The target was an acetyltransferase.

Target sequence: MLQFAPILSIQPTLLAPNVKIFTAAHPLNAEERLNGGESGQPVTIGDNCWIGGGAIINPNVTLGNNVVVASGVVVTKSFGDNVLISGCPTRVIKELK

Starting minibinder: PRRLTIIPFKGNVMIDAQTLQLMLREKRKRPPAKSDKELEEQMREINKKYRPGLPPLIIREEN

Folding the sequences together gives this model.
């Protein structure tokens, strides 16, 4: 029984509760990496997406417009527009209109 | 249509959707940044408010 706040309508993209977005920096490892170690791995999410509850979006993922992410999914790669994605590993389940 | 790009300043960053939405709402109250430097200044203030003690990140909106 999920109770959640009524603030979901202020975004062009809807993110359900407990969605996490992870952007990994360069691993802090060994003295070999003396350059500051500042590799960003951005996450980009387009318009009109619906990210299901509990989903995790991995670093360096770009989601297009009108992407639906099933609940609980770990999104491991980028996807284009107008798709429903799910599975482990994540894949297109259905094309959307 | 607006694209959201989440860029860490430094380090390993994780952000939950609720915090992201609050920070977006705060960012949108301000005039759009005219430069990357201005955006960084805005985001440092917002990160301080909503993610104290955590590695800061940038939220970029593009159309």

All structures and effects on binding described here were computed by a prediction model, and none was measured in the laboratory.

The first mutant, P8T, replaced a proline in the binder's first strand that rested against target T23 and G40. It ranked worse than the starting design, which remained the template for further mutation. The mutant could not be placed reliably on the target, perhaps because threonine lacks the ring that restrains the backbone here.

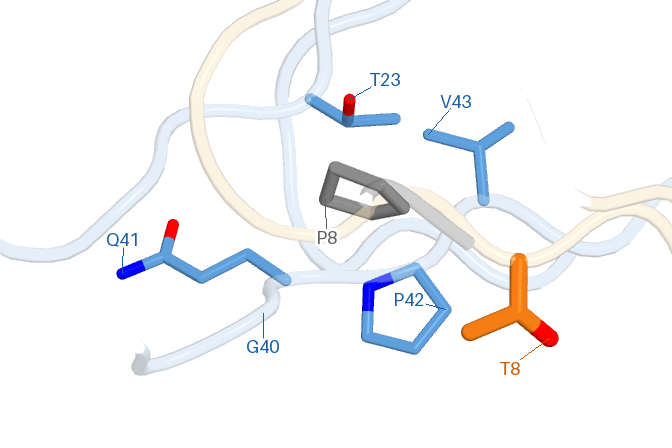
P8T overlaid on the template's pose near target T23 and G40, with the old side chain gray, the new one orange and target residues blue. The close-ups each come from a single predicted structure, whose polar contacts are dashed; the discussion ignores those that don't recur across predictions.

A17S altered a first-helix alanine that touched target L15 and V19 and shared a backbone hydrogen bond with V19. Predicted binding improved, and this mutant became the template. Serine kept those contacts and added hydrogen bonds to the backbone of target A16 and V19, while binder Q21 gained one to the backbone of target L15. The hydroxyl probably satisfied backbone groups at little cost in space.

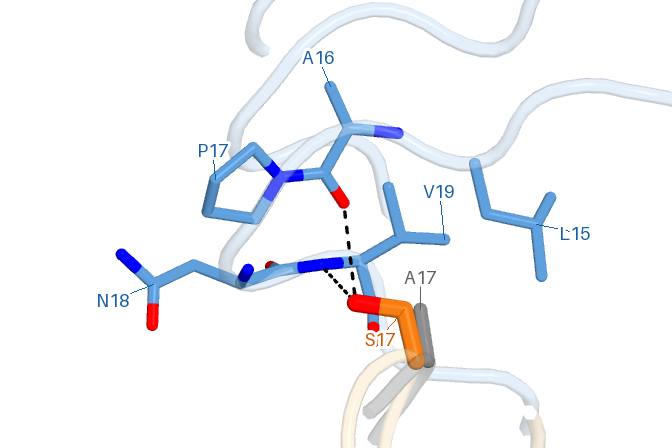
A17S beside target L15, A16 and V19.

At the binder's N terminus, P1T replaced a proline lying against target D47. The mutant came out behind in the prediction. Threonine still touched D47, so the contacts did not explain the decline.

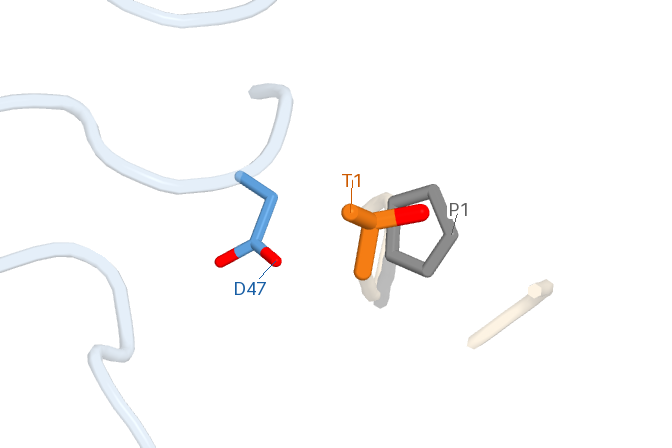
P1T beside target D47.

N12T exchanged a second-strand asparagine that was hydrogen-bonded to target T23. It was inferior by the score. A hydrogen bond to T23 remained, now involving backbone, and the shorter, branched threonine may have been unable to reproduce the amide's geometry.

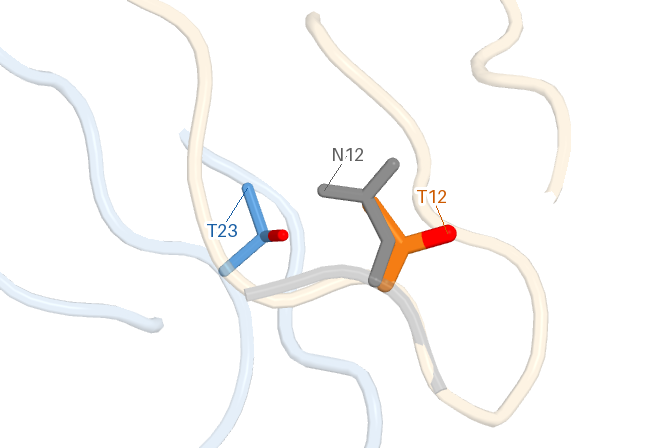
N12T beside target T23.

P8D changed the proline that, in this template, contacted target T23, G40 and Q41. Predicted binding was greatly reduced, and no dependable bound arrangement emerged. Like threonine, aspartate gave up the ring, and it may also have carried the cost of partly burying a charge.

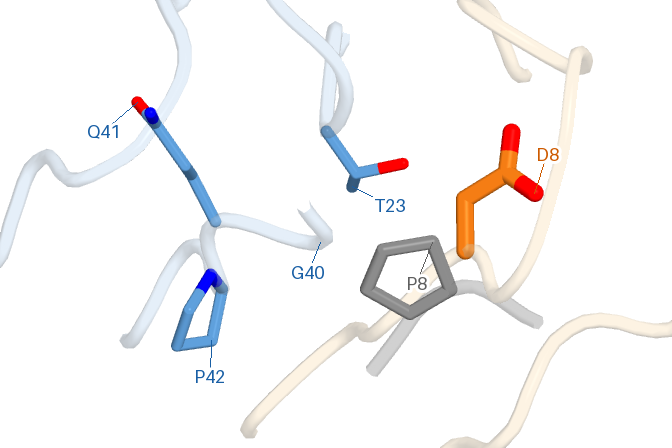
P8D near target T23, G40 and Q41.

In the first helix, L20Y replaced a leucine packed against target L15. The mutation was computed to be highly unfavorable. The binder's position became uncertain, possibly because a long, rigid phenol could not fit where the two leucines had met.

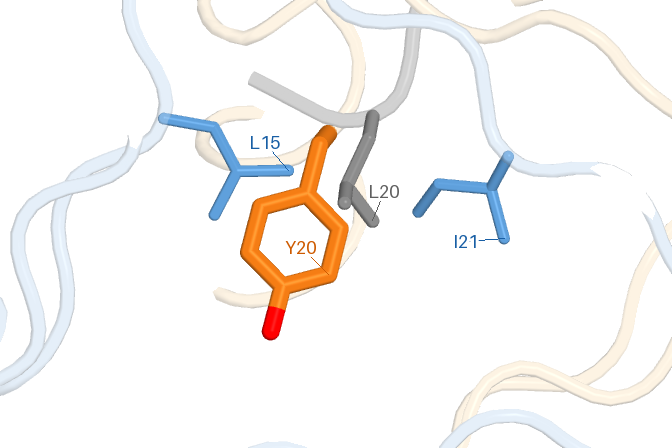
L20Y near target L15 and I21.

A double mutant combined R3Y, at an arginine touching target T44, with S17I, at the serine that lay against target L15 and V19 and bonded to the neighboring backbone. It ranked far worse and yielded no trustworthy complex. Isoleucine removed the hydroxyl and added bulk, a plausible cause, although its effect could not be separated from that of the tyrosine.

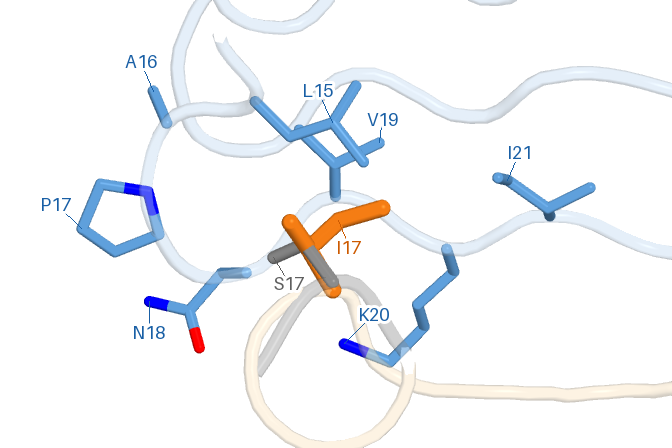
S17I overlaid on the template's pose near target L15, A16 and V19.

S17L changed only that serine, with its hydrogen bonds to target A16 and V19. This mutant fell far behind in the prediction and had no well-defined placement. A larger nonpolar residue here was therefore enough to disrupt the modelled complex, presumably through crowding and lost hydrogen bonds.

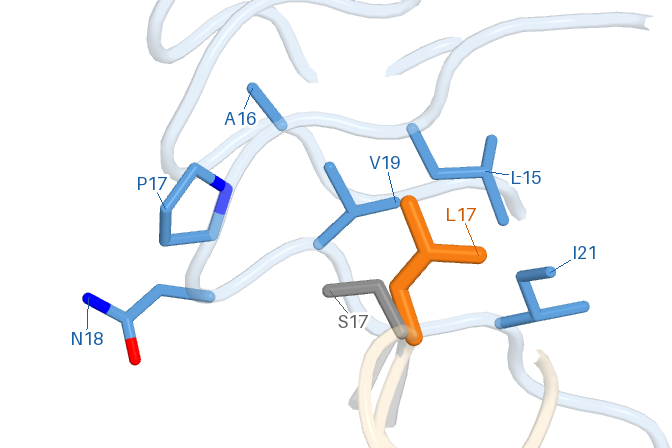
S17L overlaid on the template's pose near target L15, A16 and V19.

I6L was paired with Q21A. Binder I6 had packed against target I21 and made a backbone hydrogen bond with V43, while binder Q21 had bonded to the backbone of target L15. Predicted binding was essentially unchanged, and the template was retained. The binder shifted, with L6 preserving the isoleucine's contacts and A21 touching target L8 in place of the hydrogen bond. Binder L4 also reached target I10, and binder P8 reached target A24 and A25. The added packing may have offset the lost bond.

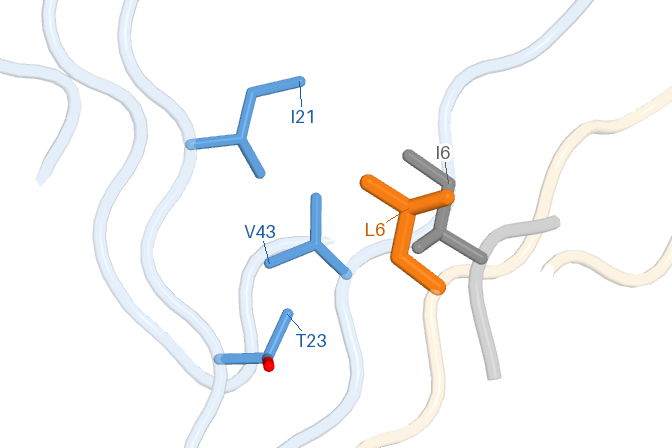
I6L in the I6L/Q21A mutant, beside target I21, T23 and V43.

I6P replaced the same isoleucine, with its contacts to target I21 and V43. It was markedly inferior by the score, and the model could not settle on a binding mode. Proline has no amide hydrogen and fits poorly within a paired strand, so it probably disturbed the backbone pairing that leucine had preserved.

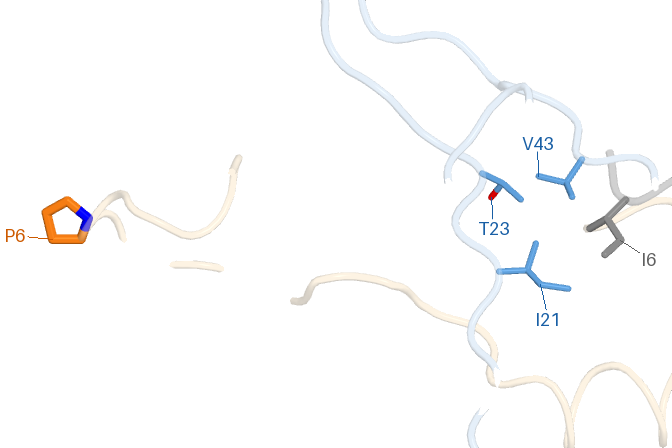
I6P overlaid on the template's pose near target I21, T23 and V43.

S17F put an aromatic ring in place of the serine nestled against target L15, A16 and V19. Predicted binding dropped sharply, leaving no reliable contacts to interpret. Together with the leucine result, this suggested that the site had room only for a small side chain.

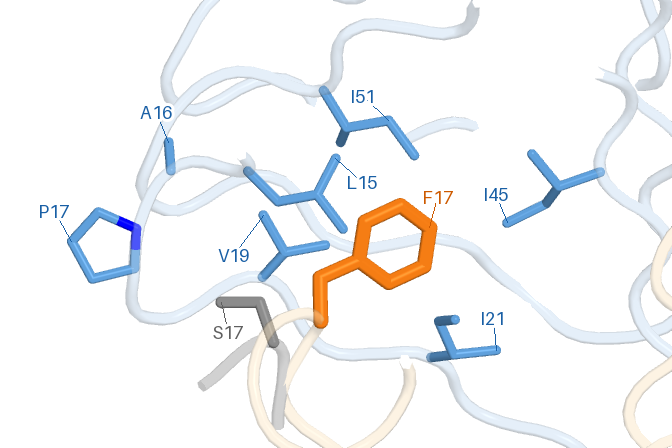
S17F near target L15, V19 and I21.

The next mutant joined I6L, at the contact with target I21 and V43, to N12L, at the asparagine bonded to target T23. It ranked better and became the template. Binder L6 kept the earlier contacts, and L12 traded the hydrogen bond for packing against target F22. Binder P8 gained contacts with target A24 and A25, and binder G11 formed a backbone hydrogen bond with A25. Leucine may have covered the F22 ring in a way that threonine could not, but neither mutation was tested alone, so the gain belonged to the pair.

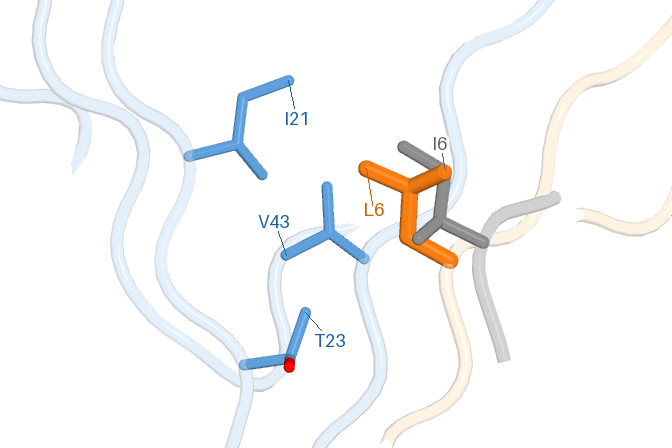
I6L in the I6L/N12L mutant, beside target I21, T23 and V43.

R2P and I15T were introduced together. Binder R2 had only grazed target I45, G46 and D47, whereas binder I15 had paired its backbone with target I21. The combination was computed to be unfavorable. P2 retained only a marginal contact with D47, and T15 kept the backbone bond. Either a proline at the start of the strand or the loss of nonpolar bulk at position 15 could have been responsible.

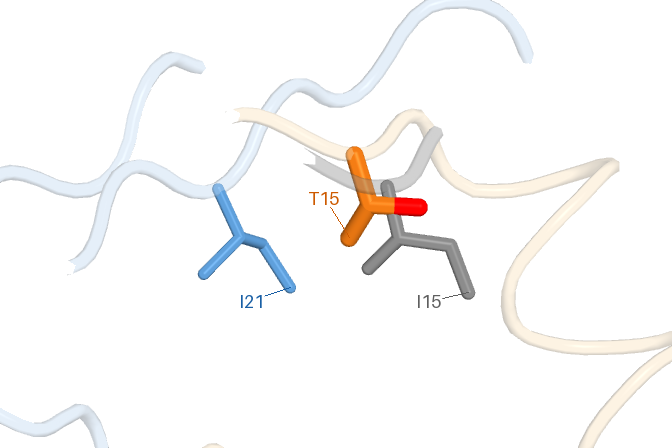
I15T beside target I21.

F9L changed a binder loop residue in glancing contact with target A25. The mutant came out ahead in the prediction and was adopted as the template. Leucine made equally little contact with A25, although binder P8 now packed against target P42. The benefit may have been indirect, arising from a small adjustment of the loop.

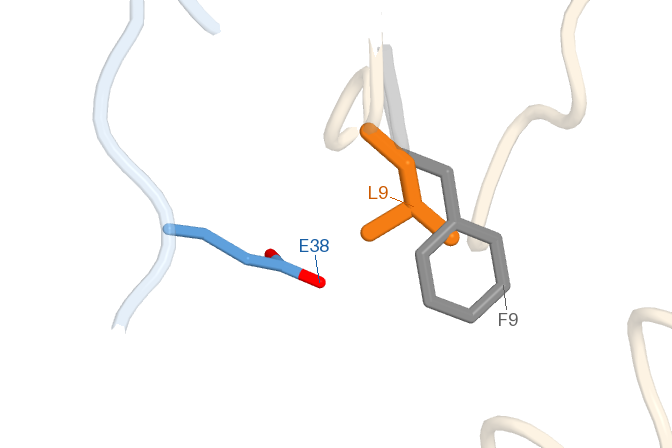
F9L near target E38.

In the second strand, M14E replaced a methionine lying across target K20 and F22. It ranked far worse. Glutamate touched both residues and even formed a salt bridge with K20. Binder P8, however, lost target A24, A25 and P42 while gaining G40, and binder L12 picked up target A24. The ion pair apparently did not repay this rearrangement or the cost of placing a charge beside an aromatic ring.

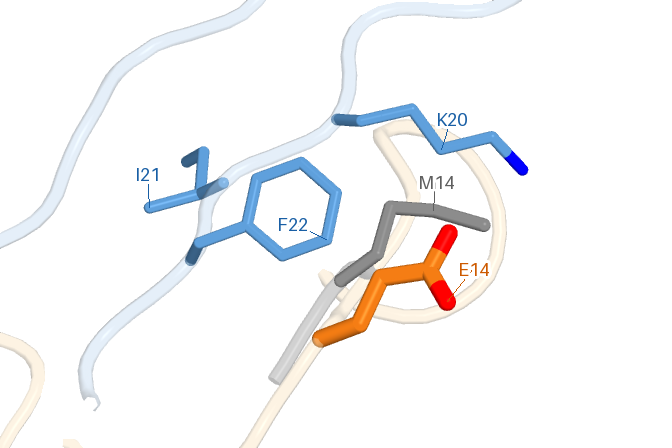
M14E beside target K20 and F22.

M14T substituted a short, uncharged residue for the same methionine spanning target K20 and F22. Predicted binding was much reduced. Threonine reached only F22, and binder P8 lost its contact with target P42. The two results at position 14 suggested a need for both length and nonpolar character.

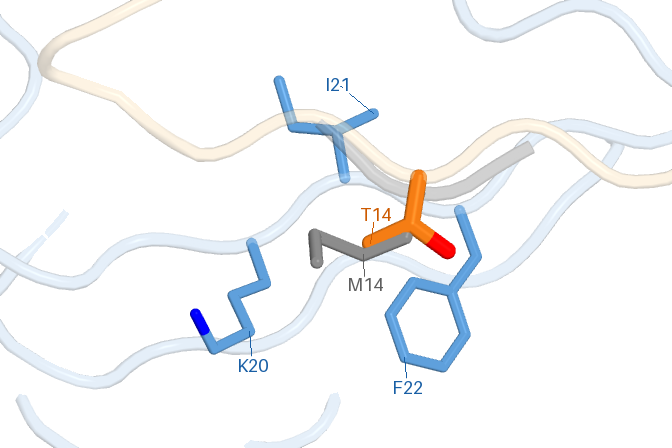
M14T beside target K20 and F22.

L20N exchanged the helix leucine that contacted target L15. The mutant finished far behind in the prediction, with its location on the target unresolved. Asparagine is close to leucine in size but polar, and tyrosine is larger, so this position probably depended on a nonpolar side chain of matching shape.

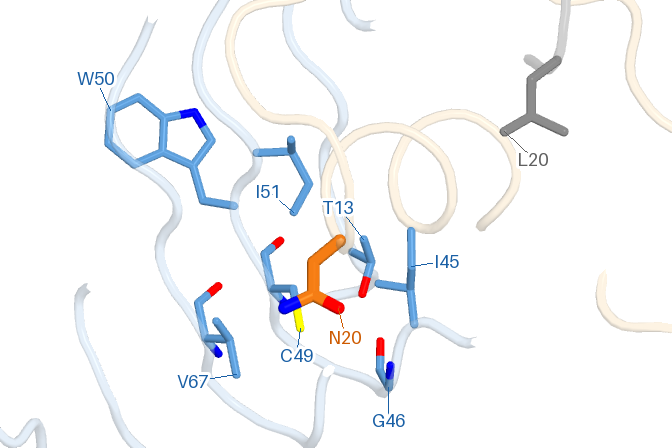
L20N overlaid on the template's pose, with target T13, I45, W50 and I51 among the residues drawn.

I7F replaced a first-strand isoleucine that only brushed target P42. It was superior by the score and became the template. Phenylalanine packed against P42, which binder P8 no longer did, and binder L6 gained a backbone hydrogen bond to target T23. Aromatic rings often stack well on proline, which may explain the improvement.

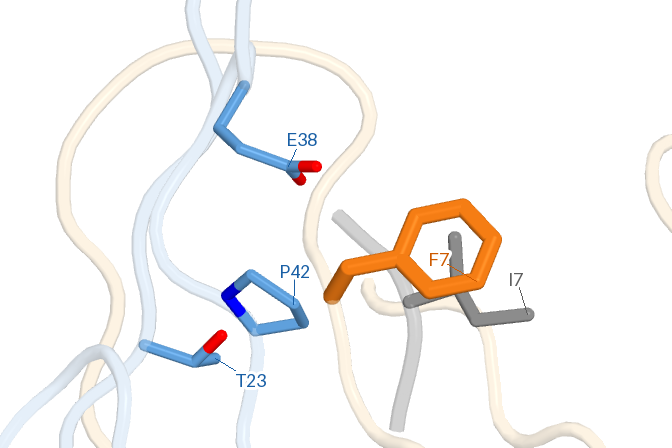
I7F near target T23, E38 and P42.

This mutant was the best design overall. It carried I6L, I7F, F9L, N12L and A17S, ranked far better than the start and had a confidently predicted interface.

Final sequence: PRRLTLFPLKGLVMIDSQTLQLMLREKRKRPPAKSDKELEEQMREINKKYRPGLPPLIIREEN

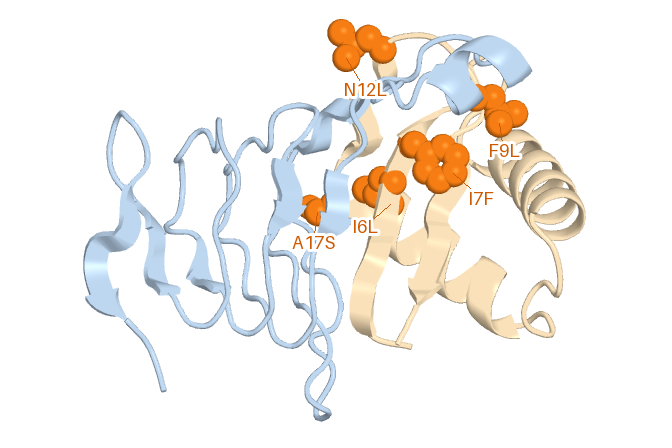
The final complex, with the target pale blue, the binder pale orange and the side chains that differ from the start shown as orange spheres.

Taken together, the predictions favored a binder that paired its backbone with two target strands. Binder L4 and L6 bonded to target I45 and V43, and binder V13 and I15 to target T23 and I21, with binder G11 and S17 extending the pairing to target A25 and V19. Along the first strand, the best design kept R3 and T5 against target T44, an aliphatic residue at position 6 against target I21, an aromatic ring at 7 against target P42, and proline at 8 against target T23 to A25. Leucine was preferred to phenylalanine at 9, and leucine at 12 was favorable in combination with leucine at 6.

Further along the binder, the predictions favored a long nonpolar side chain at 14 across target K20 and F22, a small hydrogen-bonding serine at 17 beside the backbone of target A16, N18 and V19, and leucine at 20 against target L15, whose backbone also bonded to binder Q21. They disfavored proline at 6, polar replacements for the prolines at 1 and 8, threonine at 12, an acidic or short residue at 14, bulk at 17, and tyrosine or asparagine at 20.